Antibody mutations at a surface of topoisomerase II

The binder covers a patch of gammaproteobacterial topoisomerase II made of helices, neighbouring strands and connecting loops, where lysines lie among nonpolar side chains. It is an antibody Fv, and each step below tries mutations on the current lead, the best design so far. All structures and binding outcomes here come from computation, not measurement.

Target sequence, possibly a single domain: MARIVIDVNLSAFKYKEMYKGTVKNLVAHSRDGRKVQLPLIAFQKFVTHHGLYGSFEVEFDENKKLIGINKIS

Starting design: VH: EVQLVQSGAEVKKPGESLKISCKGSGYSFTNVDIAWVRQMPGKGLEWMGMIPFLLEVERYSPSFQGQVTISADKSITTAYLQWSSLKASDTAMYYCARNDPNYFIPLDYWGQGTLVTVSS VL: DIVMTQTPLSSPVTLGQPASISCRSSQSLDQYPILRPLSWLQQRPGQPPRLLIYKVSNRFSGVPDRFSGSGAGTDFTLKISRVEAEDVGVYYCMQTLNLPYTFGGGTKVEIK

Antibody residues carry H: for the heavy chain or L: for the light chain, and residues without a prefix belong to the target. Numbering runs sequentially along each chain and follows no antibody scheme.

The first step is H:F104Y in CDR-H3, where the phenylalanine rests against A42 in a target helix. The variant is predicted to bind more tightly and becomes the current lead. Tyrosine keeps the packing and adds a hydrogen bond to the A42 backbone, while L:L35 also comes to rest on A42. The gain probably comes from adding a hydroxyl without giving up the ring.

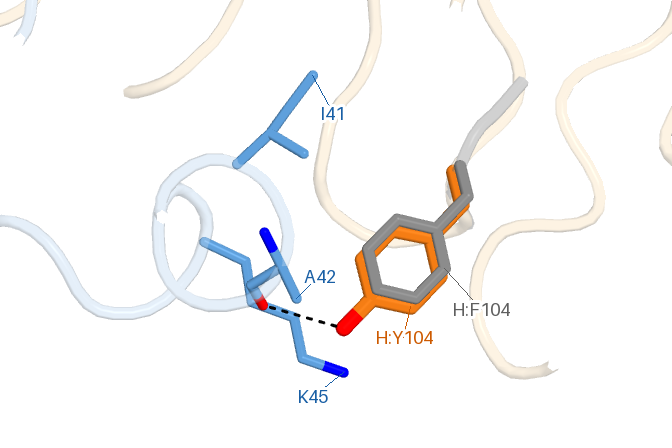
H:F104Y beside I41, A42 and K45, with the old side chain gray, the new one orange and target residues blue. These views use one predicted model apiece and draw its polar contacts as dashes; some don't hold up in repeat predictions, and the text doesn't count them.

Step 2 makes L:P33W in CDR-L1, replacing a proline that lies against K65 and I67. It ranks far lower and is dropped. The antibody can no longer be placed reliably on the target. Proline restricts the backbone, so it may hold this loop in a shape that fits.

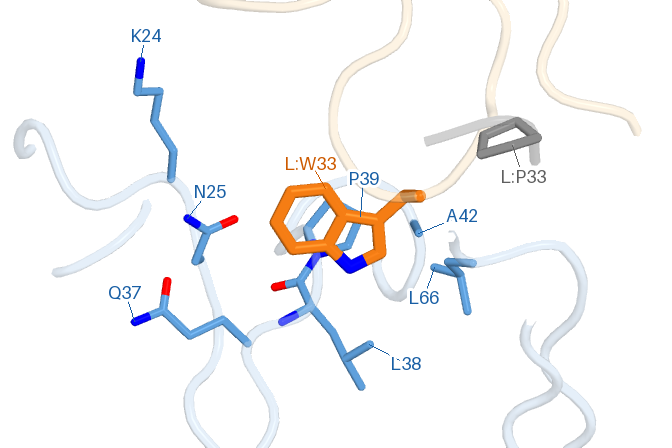
L:P33W overlaid on the lead's pose, near N25, P39 and L66.

Step 3 combines H:E58D, L:P33Y and L:I34Y. H:E58 only grazes K20, and L:P33 meets K65 and I67. L:I34 lies along L66, I67, G68 and I69, with a backbone-to-backbone hydrogen bond to L66. Predicted binding is much weaker, and the lead stands. No dependable pose emerges. Adjacent tyrosines may fit poorly against the target strand, though no single mutation can be blamed.

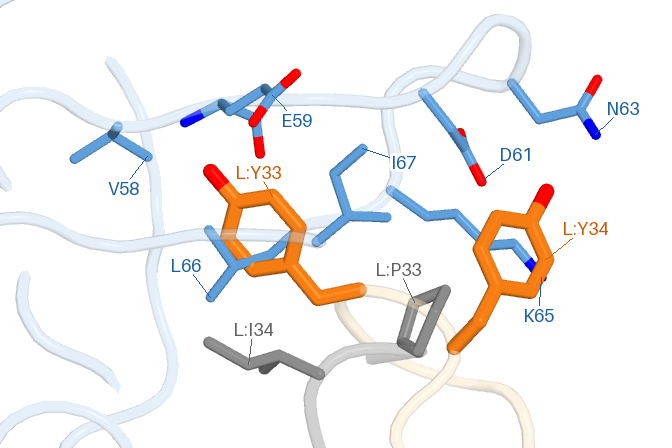
L:P33Y and L:I34Y overlaid on the lead's pose, near K65, L66 and I67.

Step 4 brings together H:N31Y, H:P52S and L:P33D. H:N31 hydrogen-bonds to the backbone of Q44 and K45, H:P52 sits against Y19, and L:P33 touches K65 and I67. The combination ranks far lower and is set aside. Its placement is uncertain, and losing either the asparagine's bonds or a proline's rigidity could contribute.

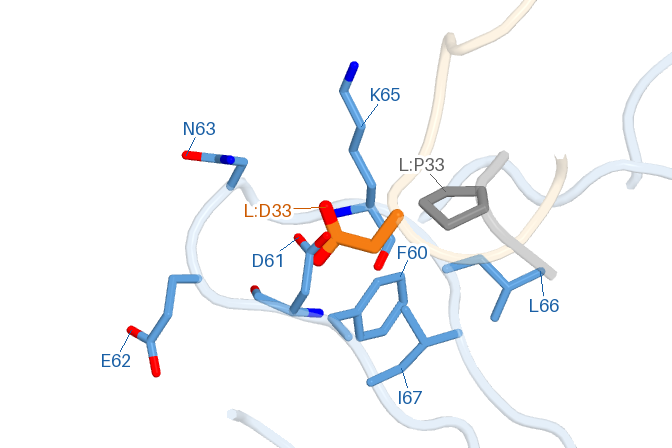
L:P33D overlaid on the lead's pose, near D61, K65 and I67.

In step 5 the mutations are H:D33T, H:P101V and L:Q31D. H:D33 hydrogen-bonds to Q44, H:P101 leans on the same residue, and L:Q31 brushes K65. Together they are predicted to impair binding severely, and none is kept. There is no trustworthy structure to inspect, but disturbing both of these partners of Q44 is a plausible cause.

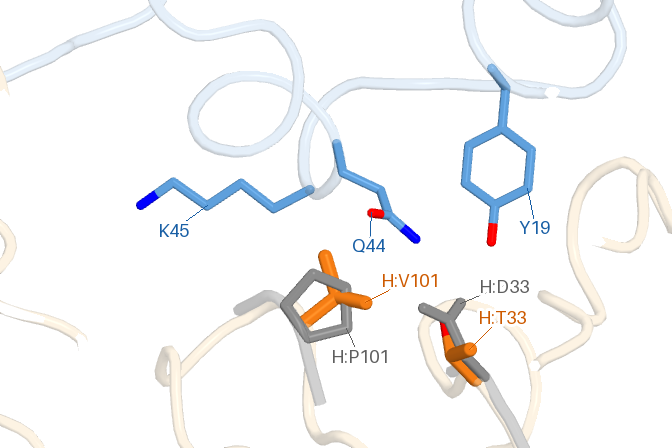
H:P101V and H:D33T overlaid on the lead's pose, near Y19, Q44 and K45.

Step 6 tries H:V57Q in CDR-H2, where valine contacts K16, Y19 and K20 along a helix. The ranking is about level, so valine stays. Glutamine still meets Y19 and K20 but not K16, and H:L55 loses a contact with V47. The position seems able to take a longer, polar side chain without profiting from it.

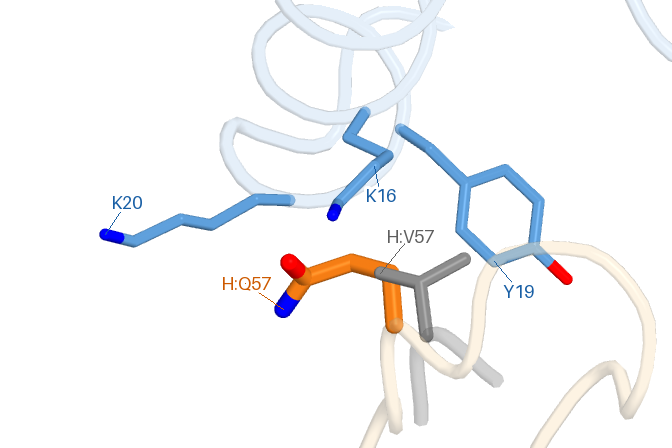
H:V57Q beside K16, Y19 and K20.

Step 7 introduces H:L54N, H:L55E and L:D30Q. H:L54 covers the loop residues V47, T48 and H49, H:L55 touches Y15, K16 and V47, and the backbone of L:D30 hydrogen-bonds to K65. This variant is predicted to bind far more weakly and is discarded. Its contacts cannot be assigned with confidence. Making both leucines polar probably removes useful nonpolar packing, although L:D30Q may also matter.

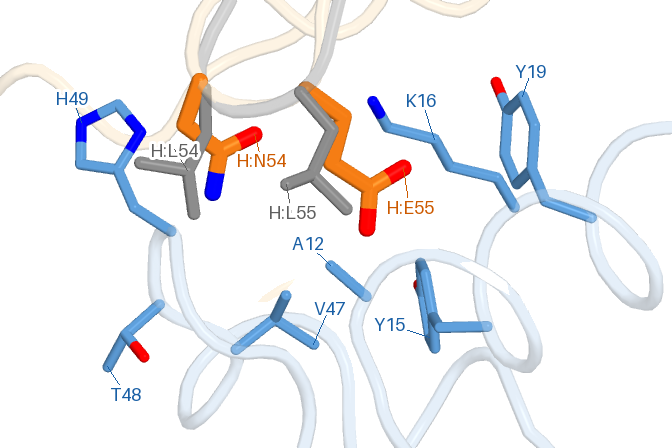
H:L55E and H:L54N overlaid on the lead's pose, near Y15, K16, V47 and H49.

Step 8 makes L:L35E, at a leucine nestled against I41 and A42. It ranks far below the lead, which keeps its leucine. No clear binding mode is found. A likely reason is the cost of burying a carboxylate against these nonpolar helix residues.

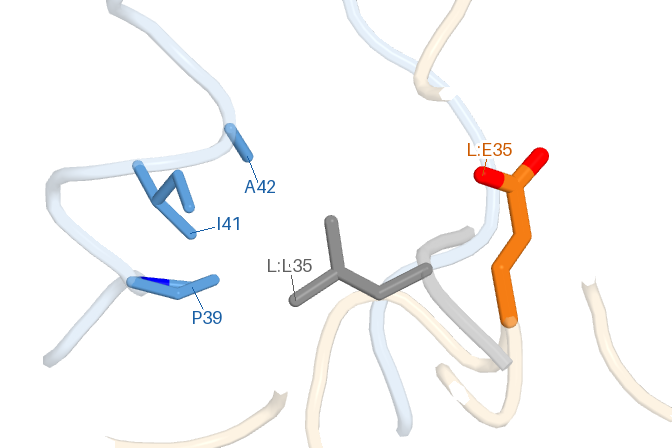
L:L35E overlaid on the lead's pose, near P39, I41 and A42.

Step 9 is H:N102A, at an asparagine in only glancing contact with K45. Predicted binding is essentially unchanged, and the mutation is not carried forward. The alanine's backbone hydrogen-bonds to K45, while the H:L55 contact with V47 and the L:D30 bond to K65 disappear. These shifts may offset each other, and the asparagine side chain appears dispensable.

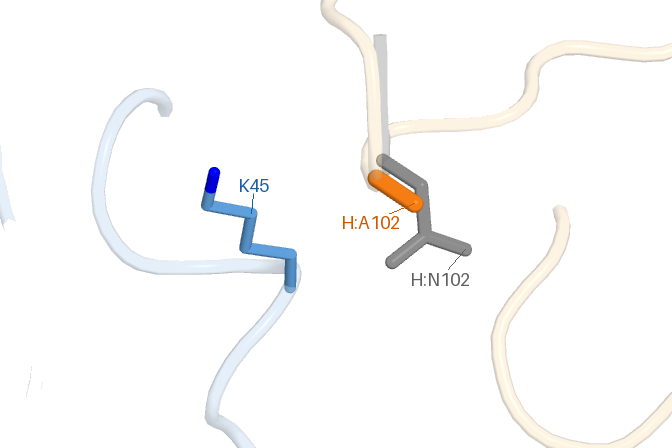
H:N102A beside K45.

Step 10 combines H:L55N, H:Y104M and L:P33F. The leucine contacts Y15, K16 and V47, the tyrosine rests on A42 and bonds to its backbone, and the proline meets K65 and I67. The set is predicted to impair binding greatly, leaving the lead unchanged. The modelled complex is unreliable. Methionine lacks the tyrosine hydroxyl, but the loss of the leucine or proline could equally be responsible.

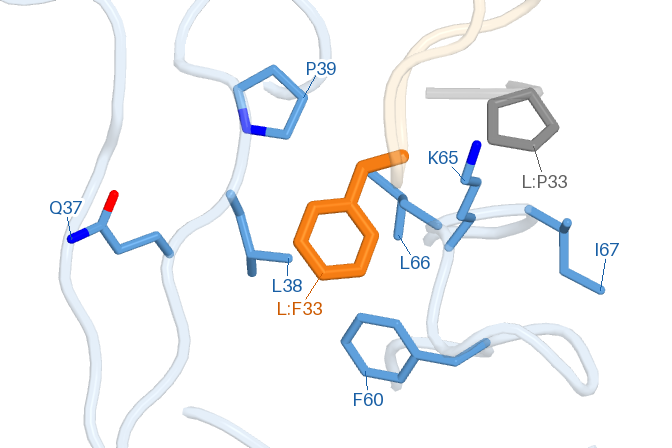
L:P33F overlaid on the lead's pose, near P39, K65 and I67.

Step 11 tries H:P52N in CDR-H2, where proline sits against Y19. Much tighter binding is predicted, and this becomes the current lead. Asparagine retains the packing, and its backbone hydrogen-bonds to Y19. Elsewhere, H:D33 gains a hydrogen bond to Y19, H:N31 gains one to the V47 backbone, and H:P101 reaches K45. Replacing proline frees a backbone NH and may let the heavy-chain loops settle more closely. The earlier serine would also free that NH, but its companion mutations could have masked any benefit.

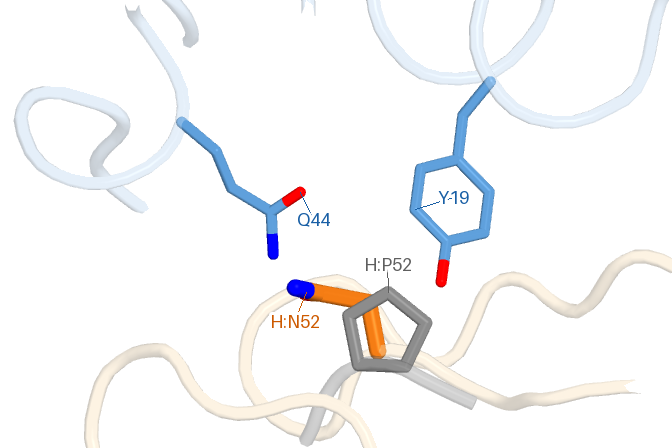
H:P52N beside Y19 and Q44.

Step 12 makes L:I34W, at the isoleucine that runs along L66 to I69 and pairs its backbone with L66. The variant ranks far lower and is not kept. Tryptophan touches A42 and L66, but the backbone bond and the packing along the strand are gone. L:P33 also leaves I67, and L:L35 leaves I41 and A42. A bulky ring seems to displace the loop, which would also fit the result with tyrosine in step 3.

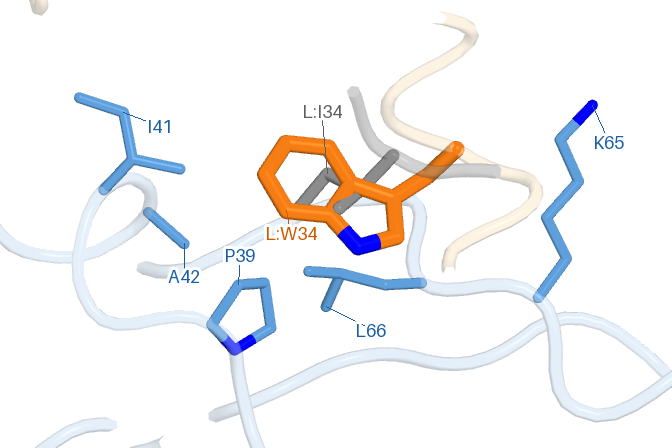
L:I34W near A42, K65 and L66, with the earlier binder overlaid on the variant's pose.

Step 13 is L:N98Q in CDR-L3, where asparagine hydrogen-bonds to K24. It ranks about even with the lead, which stays in place. Glutamine bonds to K24 too, suggesting that the flexible lysine accommodates either length of amide.

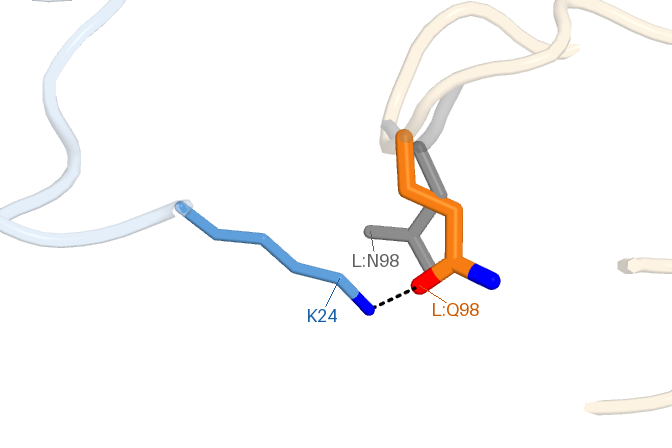
L:N98Q beside K24.

Step 14 groups H:L55V, H:E58R and H:P101L. In the current lead, H:L55 contacts Y15, K16 and H49, H:E58 skims Y19 and K20, and H:P101 lies against Q44 and K45. Binding is predicted to be much weaker, so all are dropped. No pose is convincing. Shorter reach at H:55, added positive charge near K20 and a reshaped CDR-H3 are all possible causes.

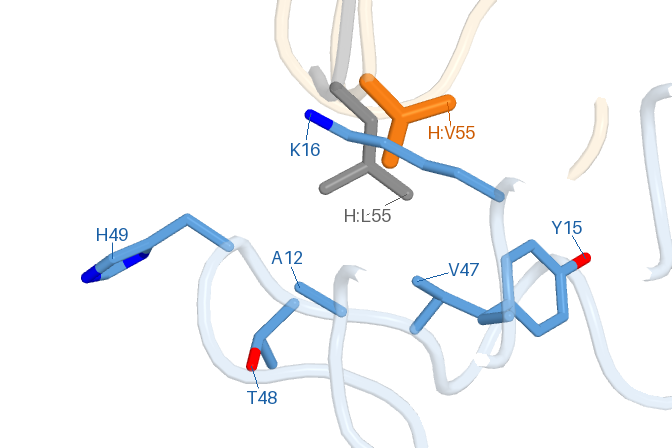
H:L55V beside Y15, K16, V47 and H49.

Step 15 combines H:Y103S, L:T96S and L:N98Q. H:Y103 has no consistent target contact, L:T96 just reaches I41, and L:N98 hydrogen-bonds to K24. The combination is predicted to improve binding and becomes the current lead. Neither serine gains a contact, while L:Q98 keeps the bond and now also packs against K24. Since L:N98Q alone makes little difference, one or both serines probably contribute, though their contacts do not show how.

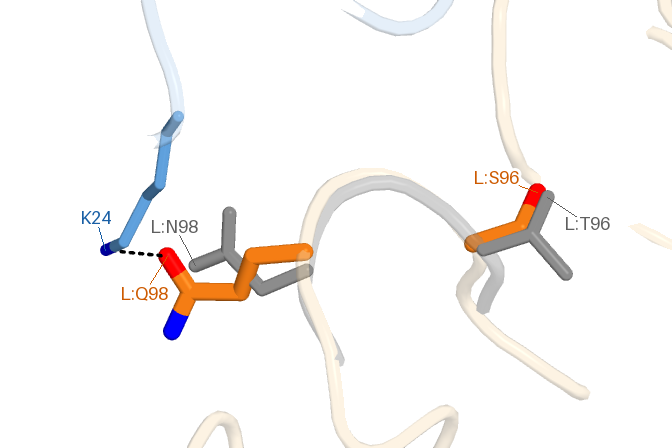
L:N98Q and L:T96S shown with K24.

The best design overall carries H:P52N, H:Y103S, H:F104Y, L:T96S and L:N98Q. It ranks far higher than the start, and its interface is predicted with confidence.

Final design: VH: EVQLVQSGAEVKKPGESLKISCKGSGYSFTNVDIAWVRQMPGKGLEWMGMINFLLEVERYSPSFQGQVTISADKSITTAYLQWSSLKASDTAMYYCARNDPNSYIPLDYWGQGTLVTVSS VL: DIVMTQTPLSSPVTLGQPASISCRSSQSLDQYPILRPLSWLQQRPGQPPRLLIYKVSNRFSGVPDRFSGSGAGTDFTLKISRVEAEDVGVYYCMQSLQLPYTFGGGTKVEIK

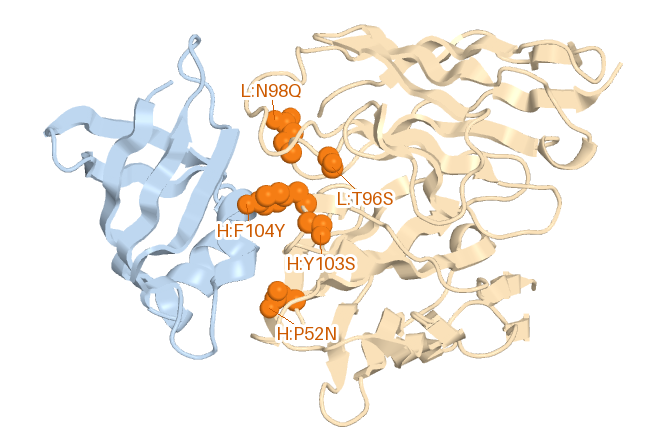
The whole final complex, with the target pale blue, the binder pale orange and side chains that differ from the start as orange spheres.

Against this target, the predictions favor hydrogen bonds added to existing packing. On the heavy chain, that means asparagine at H:52 against Y19 and tyrosine at H:104 reaching the A42 backbone. The favored design also keeps polar H:N31 and H:D33 around Q44, proline at H:101, and leucines at H:54 and H:55 over Y15, K16 and the V47 to H49 loop, although these are varied only in combinations. H:R59 and L:Y32 supply further modelled hydrogen bonds but are never varied.

On the light chain, the predictions favor a compact nonpolar run: proline at L:33, isoleucine at L:34 along L66 to I69, and leucine at L:35 on I41 and A42. An amide at L:98 suits K24, with glutamine favored alongside serines at H:103 and L:96. There is some latitude at H:57 and H:102. The predictions argue against large aromatics at L:33 or L:34, a negative charge at L:35 and, less certainly, polar replacements for the CDR-H2 leucines.